Side-chain chemistry at a nanobody interface with a cupin domain

A surface that combines an exposed strand edge with loops and mixed charges poses several chemical problems at once. A binder must meet backbone groups at hydrogen-bonding distance, cover small nonpolar patches, and compensate polar groups for the water they lose. The target here, a cupin type-1 domain-containing protein, presented such a surface to a series of nanobody variants. All structures and binding effects described were computed, and none was measured in a laboratory.

Target sequence: MTVKHAAQVPEEPVSAGRGTTRQVLIGPDEAPNFAMRRFIMQPGGGMPAHTNTVEHEQYVLRGRARIGIGDRVVEVQRDDVVYIPAGTPHWYEVMGDEPFEFICVVPNRPDRVELVDRPAT

Starting nanobody: QLQLVETGGGLVKPGGSLRLSCVVSGFSVSSSNMAWVRQAPGKELEWVSDIYPKALELYYADSVKGRFTISTDNAKNTLYLQMSSLKPEDTAVYYCARGDPKKPGGYDYWGQGTQVTVSS

Modelled complex:
Amino acid sequence: MTVKHAAQVPEEPVSAGRGTTRQVLIGPDEAPNFAMRRFIMQPGGGMPAHTNTVEHEQYVLRGRARIGIGDRVVEVQRDDVVYIPAGTPHWYEVMGDEPFEFICVVPNRPDRVELVDRPAT
Amino acid sequence: QLQLVETGGGLVKPGGSLRLSCVVSGFSVSSSNMAWVRQAPGKELEWVSDIYPKALELYYADSVKGRFTISTDNAKNTLYLQMSSLKPEDTAVYYCARGDPKKPGGYDYWGQGTQVTVSS
């Protein structure tokens, strides 16, 4: 059983991103099947196009962003939910002056993350 | 004293394979974000791959995707880069580095590098 305040969990930089940090809120050391992470992307920041070998389920906590998922570009905001299938190229661009923050749930399997060229839209 | 020592470089034909090792002392690879970064002759440093142990994530640059695999052996405190399907463009000095927790995209400790040459 784990109960903790998210503010107590260290933020770690994600080197591939711009102004992007992550907290591993509940990780593989605590739970066997799923990891819960919180991503924080500063204004002007985001993540370049990349693929993952695991699927991602995301819940937006704060801020606004343009996101590419496959060949679609959409804007998301607080309370939007996002599903990214494994192998699907995606990217993030923060909009506005607030940080963009979301919860990201993934399976506890090694995730191979490959940077790719941004797909044509 | 923090040390990172790369080995395993050498001369290899195109299409060949090499495994680079980085033996780490003074800290644990199992709790640190680690990277491989390379510098080709006359070029700037190019990030190759990262491993994030806490997140179970392995990141790869587009130029090496599908060909390189980053891993660790925690018992030996060693970081690896398995390189396959090598191309002349992979010719470079390869460095292992520890990610700086305070500076995104930065590294606070580096090895001395190991030369990889891919040539007929």
């Amino acid at each position: 059983m784990t109960v903790k305040h998210a503010a107590q969990v260290p933020e770690e930089p994600v080197s591939a991103g711009r102004g992007t940090t992550r907290q591993v809120l509940i990780g593989p050391d605590e739970a066997p099947n799923f990891a819960m992470r919180r991503f924080i992307m500063q204004p002007g920041g985001g993540m370049p196009a990349h693929t993952n070998t695991v699927e991602h389920e995301q819940y937006v906590l704060r801020g606004r962003a343009r996101i590419g998922i496959g060949d679609r570009v959409v804007e998301v905001q607080r309370d939007d939910v996002v599903y990214i299938p494994a192998g699907t190229p995606h990217w993030y661009e923060v909009m506005g002056d607030e940080p963009f923050e979301f919860i990201c749930v993934v399976p506890n399997r090694p995730d191979r993350v490959e940077l790719v060229d941004r797909p044509a839209t | 004293q923090l040390q990172l020592v790369e080995t395993g470089g050498g001369l290899v034909k195109p299409g060949g394979s090499l495994r680079l090792s980085c033996v780490v002392s003074g800290f644990s690879v199992s709790s640190s974000n680690m990277a491989w970064v390379r510098q080709a002759p006359g070029k700037e440093l190019e990030w190759v791959s990262d491993i994030y142990p806490k997140a179970l994530e392995l990141y790869y640059a587009d130029s090496v995707k599908g060909r390189f695999t980053i891993s660790t052996d925690n018992a030996k405190n060693t970081l690896y880069l398995q390189m396959s399907s090598l191309k002349p463009e992979d010719t470079a000095v390869y460095y292992c580095a520890r990610g700086d927790p305070k500076k995104p995209g930065g590294y606070d400790y580096w090895g001395q590098g190991t030369q990889v040459t891919v040539s007929s």

Residues were numbered sequentially along each chain, not by an antibody scheme. In the starting model, binder L56 and L58 in CDR2 and Y60 in the framework paired their backbone with target D111, V113 and L115. Binder E57 formed salt bridges with target R22 and R37, while binder Y52, Y59 and P104 met the target loop spanning P13 to A16. Each design was compared with its parent, the best design up to that point.

The edit D100W, in CDR3, left predicted affinity about the same. Aspartate and tryptophan both only grazed target P13, so the large ring apparently found little surface to bury. The parent was kept.

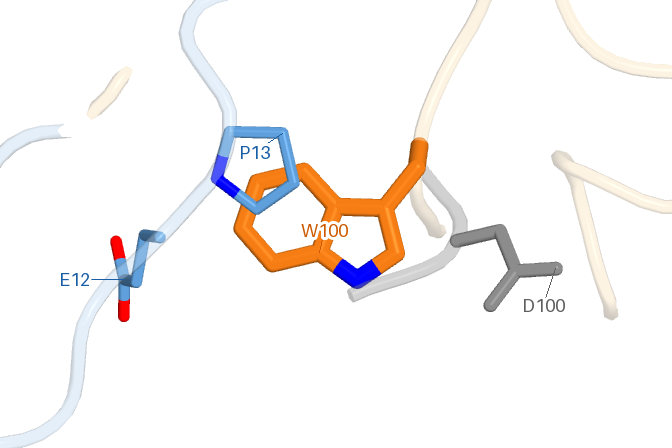
Binder edit D100W is shown near target E12 and P13, with the old side chain gray, the new one orange and target residues blue. In every panel, a dashed line is a polar contact in that particular model; the text goes by what most predictions agree on, which may be fewer bonds.

The CDR2 edits K54N and L58E together increased predicted affinity. Residue 54 stayed at the fringe of target E12, V24 and P28. Glutamate at 58 preserved the hydrogen bonds to target D111 and V113, which involved only backbone atoms, while binder E57 lost its packing against target V113. These contacts did not explain the gain, and neither edit could be credited alone. Both were carried forward in the new parent.

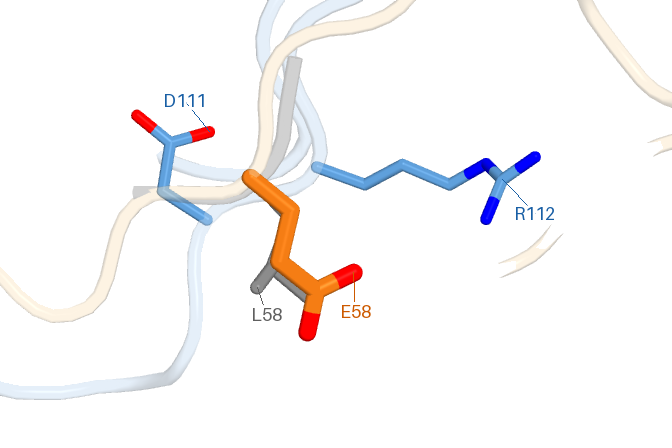
Binder edit L58E is shown beside target D111 and R112.

With E57D, in CDR2, the design scored far below the parent and was set aside. The glutamate had bridged to target R22 and R37 despite the nearby negative charge of target D111, whereas the variant could not be placed reliably on the target. Aspartate has the same charge but is one methylene shorter, which suggested that reach mattered as well as charge.

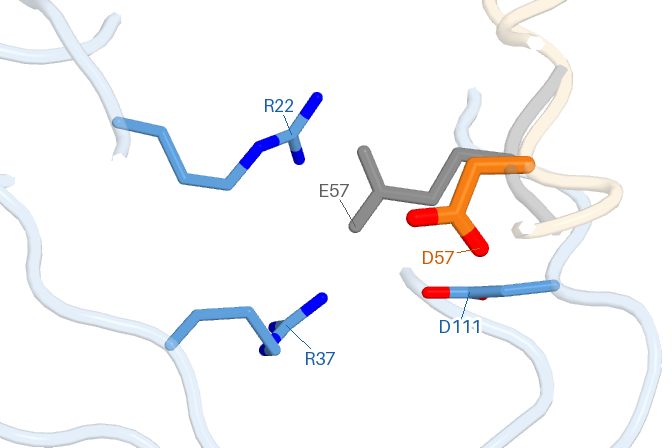
Binder edit E57D is overlaid on the parent's pose near target R22, R37 and D111.

The CDR2 edit D50T was predicted to impair binding severely and was not kept. The aspartate had made only marginal contact with target S15, yet with threonine no dependable binding arrangement emerged. So slight a contact did not account for so large a loss.

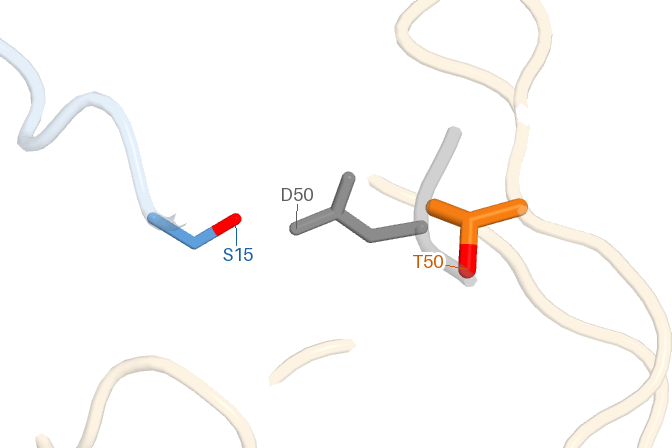
Binder edit D50T appears beside target S15.

Combining L56I and Y59H in CDR2 sharply decreased predicted affinity, and the parent stood. Binder L56 had rested against target P28, N108 and R109, and binder Y59 against target V14, A16 and V113. The variant's placement was uncertain. Isoleucine branches next to a backbone that was engaged in strand pairing, and histidine offers a smaller, more polar ring to a nonpolar patch, so either edit could have been responsible.

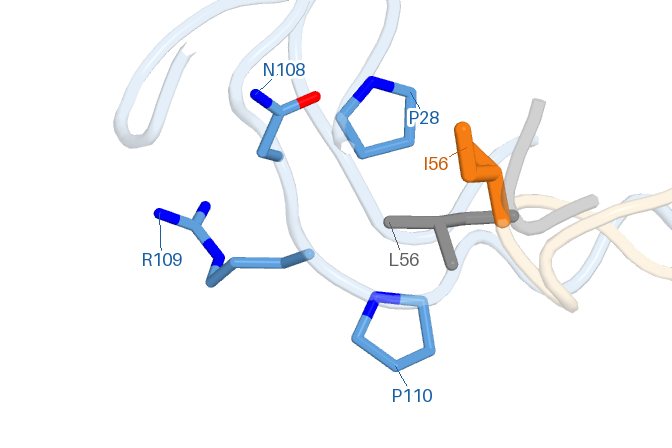
Binder edit L56I is superimposed on the parent's pose among target P28, N108, R109 and P110.

A design carrying Y52E, in CDR2, was far inferior by the score and was dropped. In the parent, the tyrosine formed a hydrogen bond to the backbone of target S15; with glutamate, the complex was poorly defined. The shorter, charged side chain probably could replace neither the ring nor the hydroxyl at its tip.

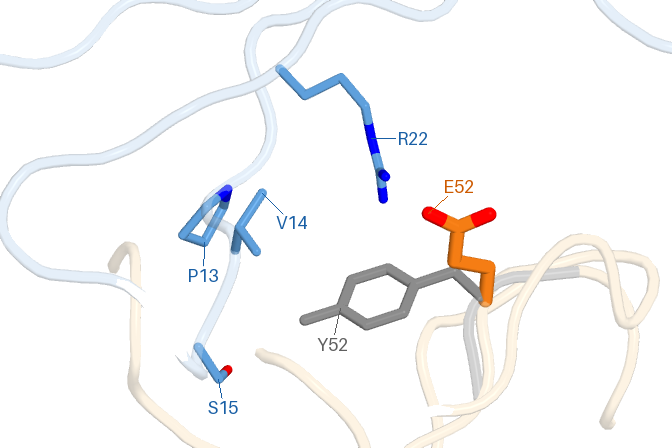
Binder edit Y52E is laid onto the parent's pose near target P13, V14, S15 and R22.

Pairing Y52E with the CDR3 edit K102T gave a design predicted to bind much more weakly than the parent, which was retained. Binder K102 had no consistent partner on the target, and the variant lacked a reliable pose. Because Y52E alone had caused a large loss, little could be inferred about K102T.

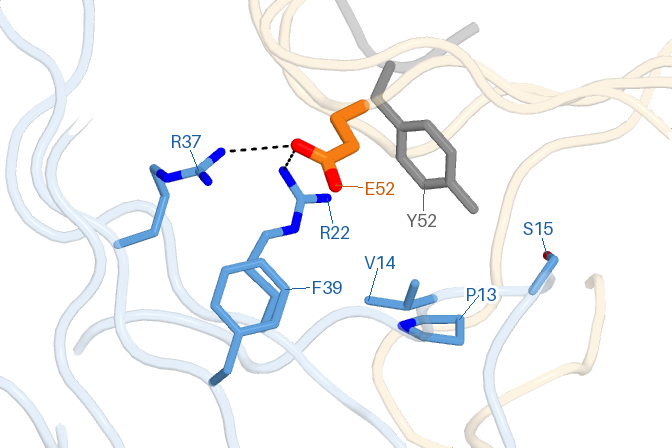
Binder edit Y52E is shown with target P13, V14, S15, R22, R37 and F39.

The edits N33K in CDR1 and A55E in CDR2 scored far below the parent and were discarded. Binder N33 had hydrogen-bonded to target E12, and binder A55 had lain just within reach of target R22, V24 and R37. Although each new charge looked complementary to its surroundings, no convincing complex resulted. One or both longer side chains may have lacked room.

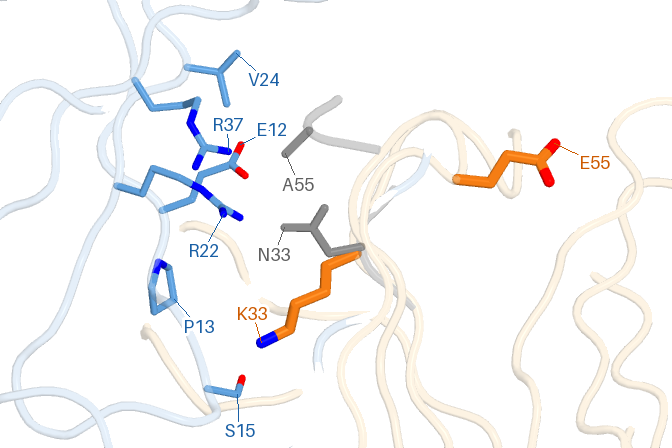
Binder edits A55E and N33K are overlaid on the parent's pose with target E12, P13, S15, R22, V24 and R37.

Predicted affinity decreased steeply when Y52E was combined with N54R in CDR2, so neither was adopted. Binder N54 had only brushed target E12, V24 and P28, and the variant's contacts could not be assigned. Losing the tyrosine that bonded to target S15 was probably sufficient, and arginine did not compensate.

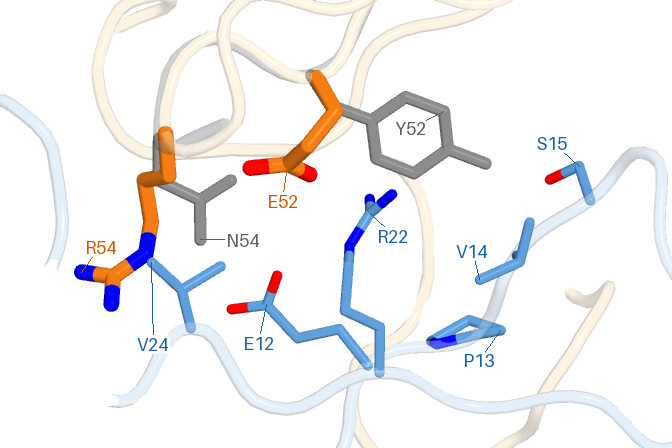
Binder edits Y52E and N54R appear with target E12, P13, V14, S15, R22 and V24.

The CDR3 edit G99P was predicted to improve binding greatly. Neither glycine nor proline made a sustained contact with the target, so any explanation had to be indirect. Glycine allows many backbone conformations and proline few, and the edit may have held CDR3 in a shape suited to binding. This design became the parent, carrying K54N, L58E and G99P.

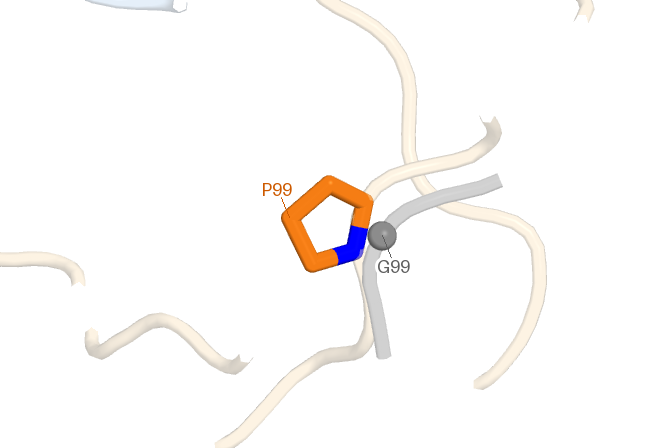
Binder edit G99P is shown with no target residue close enough to be drawn.

On this parent, Y52E scored far lower and was rejected. The tyrosine had still bonded to the backbone of target S15, and its replacement again left the binding mode unresolved. Whatever proline contributed, it did not make Y52 dispensable.

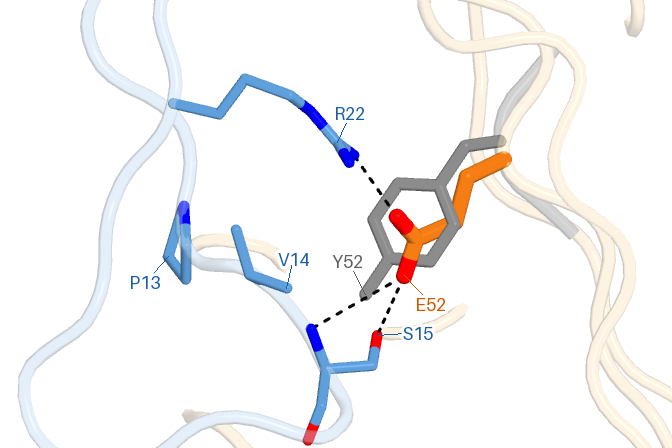
Binder edit Y52E is seen beside target P13, V14, S15 and R22.

The design with P104V, in CDR3, scored about level with the parent and did not replace it. Valine lay against target P13 as proline had. A small nonpolar side chain seemed sufficient for this contact, with no special need for the proline ring.

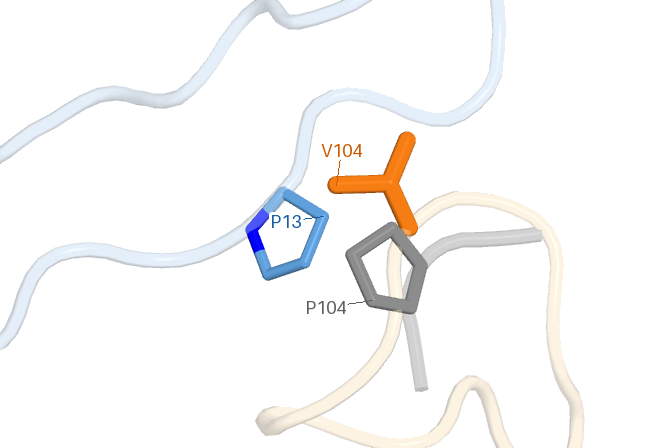
Binder edit P104V is shown next to target P13.

Together, N33H in CDR1 and N54R in CDR2 decreased predicted affinity and were not carried forward. Histidine lost the hydrogen bond to target E12 and only skirted target E12, P13 and S15. Arginine gained a salt bridge to that same glutamate, and binder Y52 now packed against it too. The new contacts may not have repaid the lost bond, since exposed salt bridges often contribute little, but the two edits were not separated.

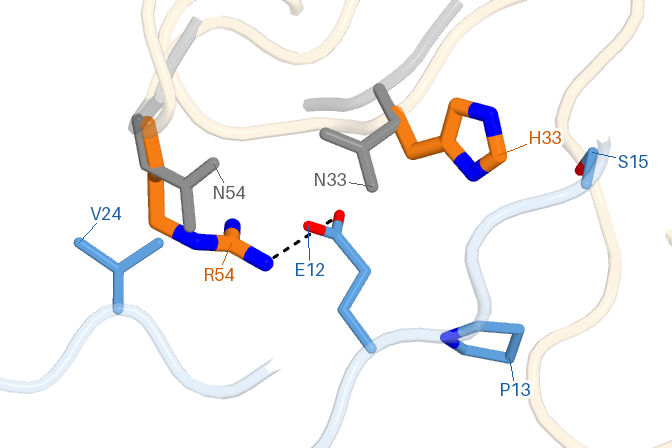
Binder edits N54R and N33H are shown with target E12, P13, S15 and V24.

The CDR2 pair Y52E and E57D was far inferior by the score, leaving the parent in place. It altered both the side chain bonded to target S15 and the one bridging target R22 and R37, and no trustworthy pose remained. This agreed with the effect of each edit alone.

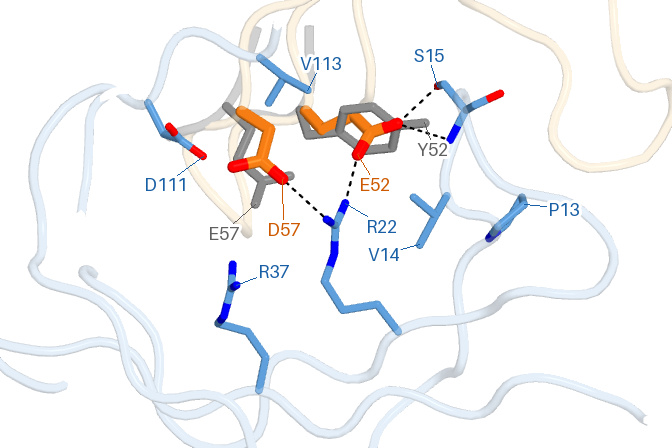
Binder edits E57D and Y52E appear among target P13, V14, S15, R22, R37, D111 and V113.

Predicted affinity was essentially unchanged by P101A in CDR3, and the parent was kept. Both residues made only glancing contact with target P13. Any backbone restraint from this particular proline apparently mattered little.

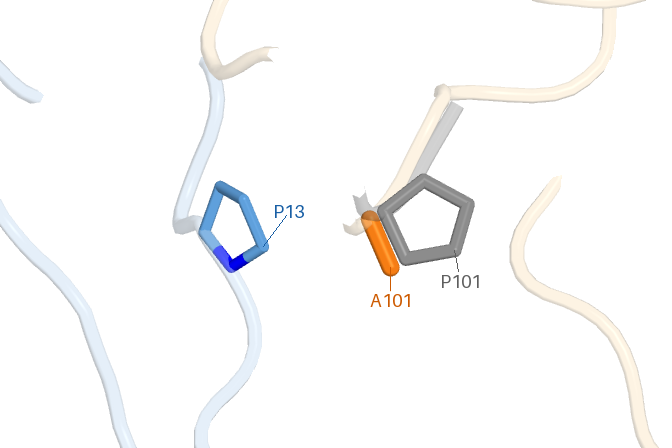
Binder edit P101A is shown near target P13.

With N54F and E57R in CDR2, the nanobody was predicted to bind far more weakly, and both edits were dropped. Its position on the target became uncertain. Reversing the charge at 57 would set an arginine against target R22 and R37, turning attraction into repulsion. That was a plausible cause, although the bulky phenylalanine at the formerly peripheral position 54 could have contributed.

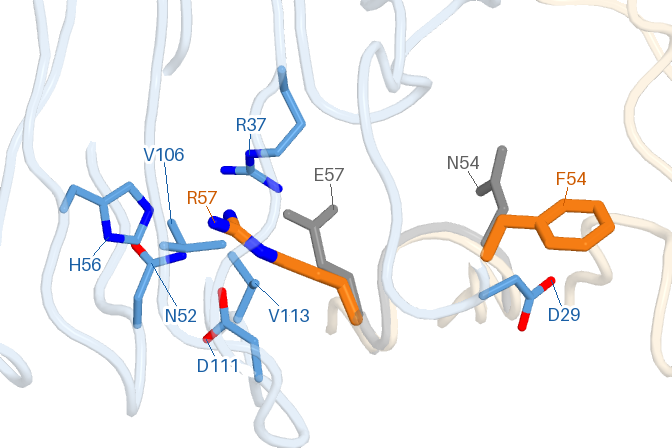
Binder edits E57R and N54F are laid onto the parent's pose, with target residues including D29, R37, D111 and V113.

The CDR2 edit Y52F greatly decreased predicted affinity and was not retained. Phenylalanine lost the hydrogen bond to the backbone of target S15 and sat only loosely near target E12, P13, S15 and R22. Since the edit removed just the hydroxyl, it suggested that this group was central to the tyrosine's role and that a ring alone was insufficient.

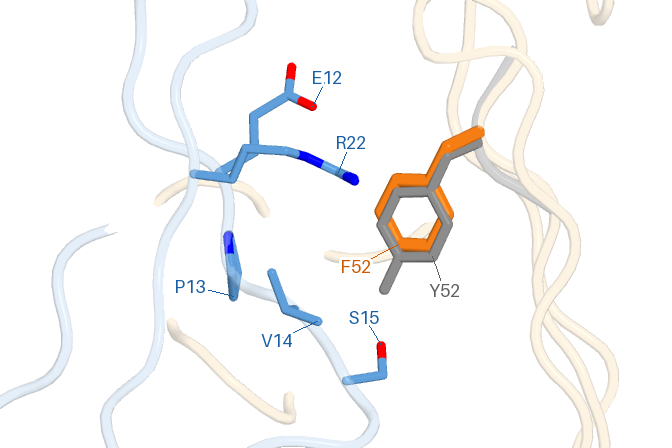
Binder edit Y52F is shown with target E12, P13, V14, S15 and R22.

Made in the parent containing P99, the CDR2 edit D50T scored below it and was set aside. Here the aspartate formed a hydrogen bond to target S15, whereas threonine held no lasting contact. The lost bond may have contributed, but the same edit had cost more when that bond was absent, so D50 may also have supported the binder's local structure.

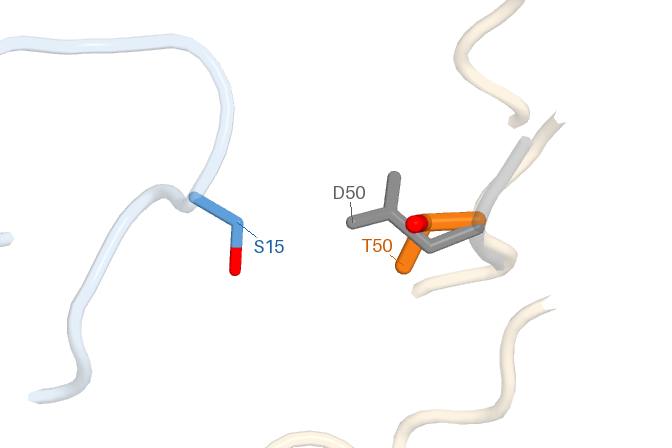
Binder edit D50T is shown next to target S15.

The best design overall carried K54N, L58E and G99P. It scored far above the starting nanobody, and its interface was predicted with moderate confidence.

Final nanobody: QLQLVETGGGLVKPGGSLRLSCVVSGFSVSSSNMAWVRQAPGKELEWVSDIYPNALEEYYADSVKGRFTISTDNAKNTLYLQMSSLKPEDTAVYYCARPDPKKPGGYDYWGQGTQVTVSS

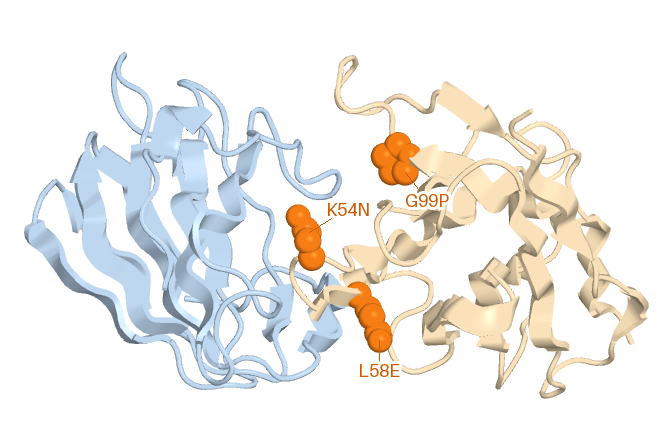
The final complex is shown with the target pale blue, the binder pale orange and side chains that differ from the start as orange spheres.

The predictions favored a binder whose backbone at 56, 58 and 60 paired with the target strand from D111 to L115, supported by framework contacts such as W47 on target L115 and Y60 on target R112 and E114. Around that pairing, they favored a full-length glutamate at 57 for target R22 and R37, a tyrosine with its hydroxyl at 52 for the backbone of target S15, and aspartate at 50. Proline was strongly preferred to glycine at 99, despite lacking a direct contact. Paired edits gave less specific support for asparagine at 33, for leucine at 56 and tyrosine at 59 as packing residues, and for N54 together with E58.

Binder positions 100, 101 and 104 tolerated the replacements tried. The changes to avoid, by these predictions, were shortening the acid at 57, removing the tyrosine hydroxyl at 52, and placing threonine at 50. Charge reversal at 57 and the combination of long charged side chains at 33 and 55 also appeared unfavorable.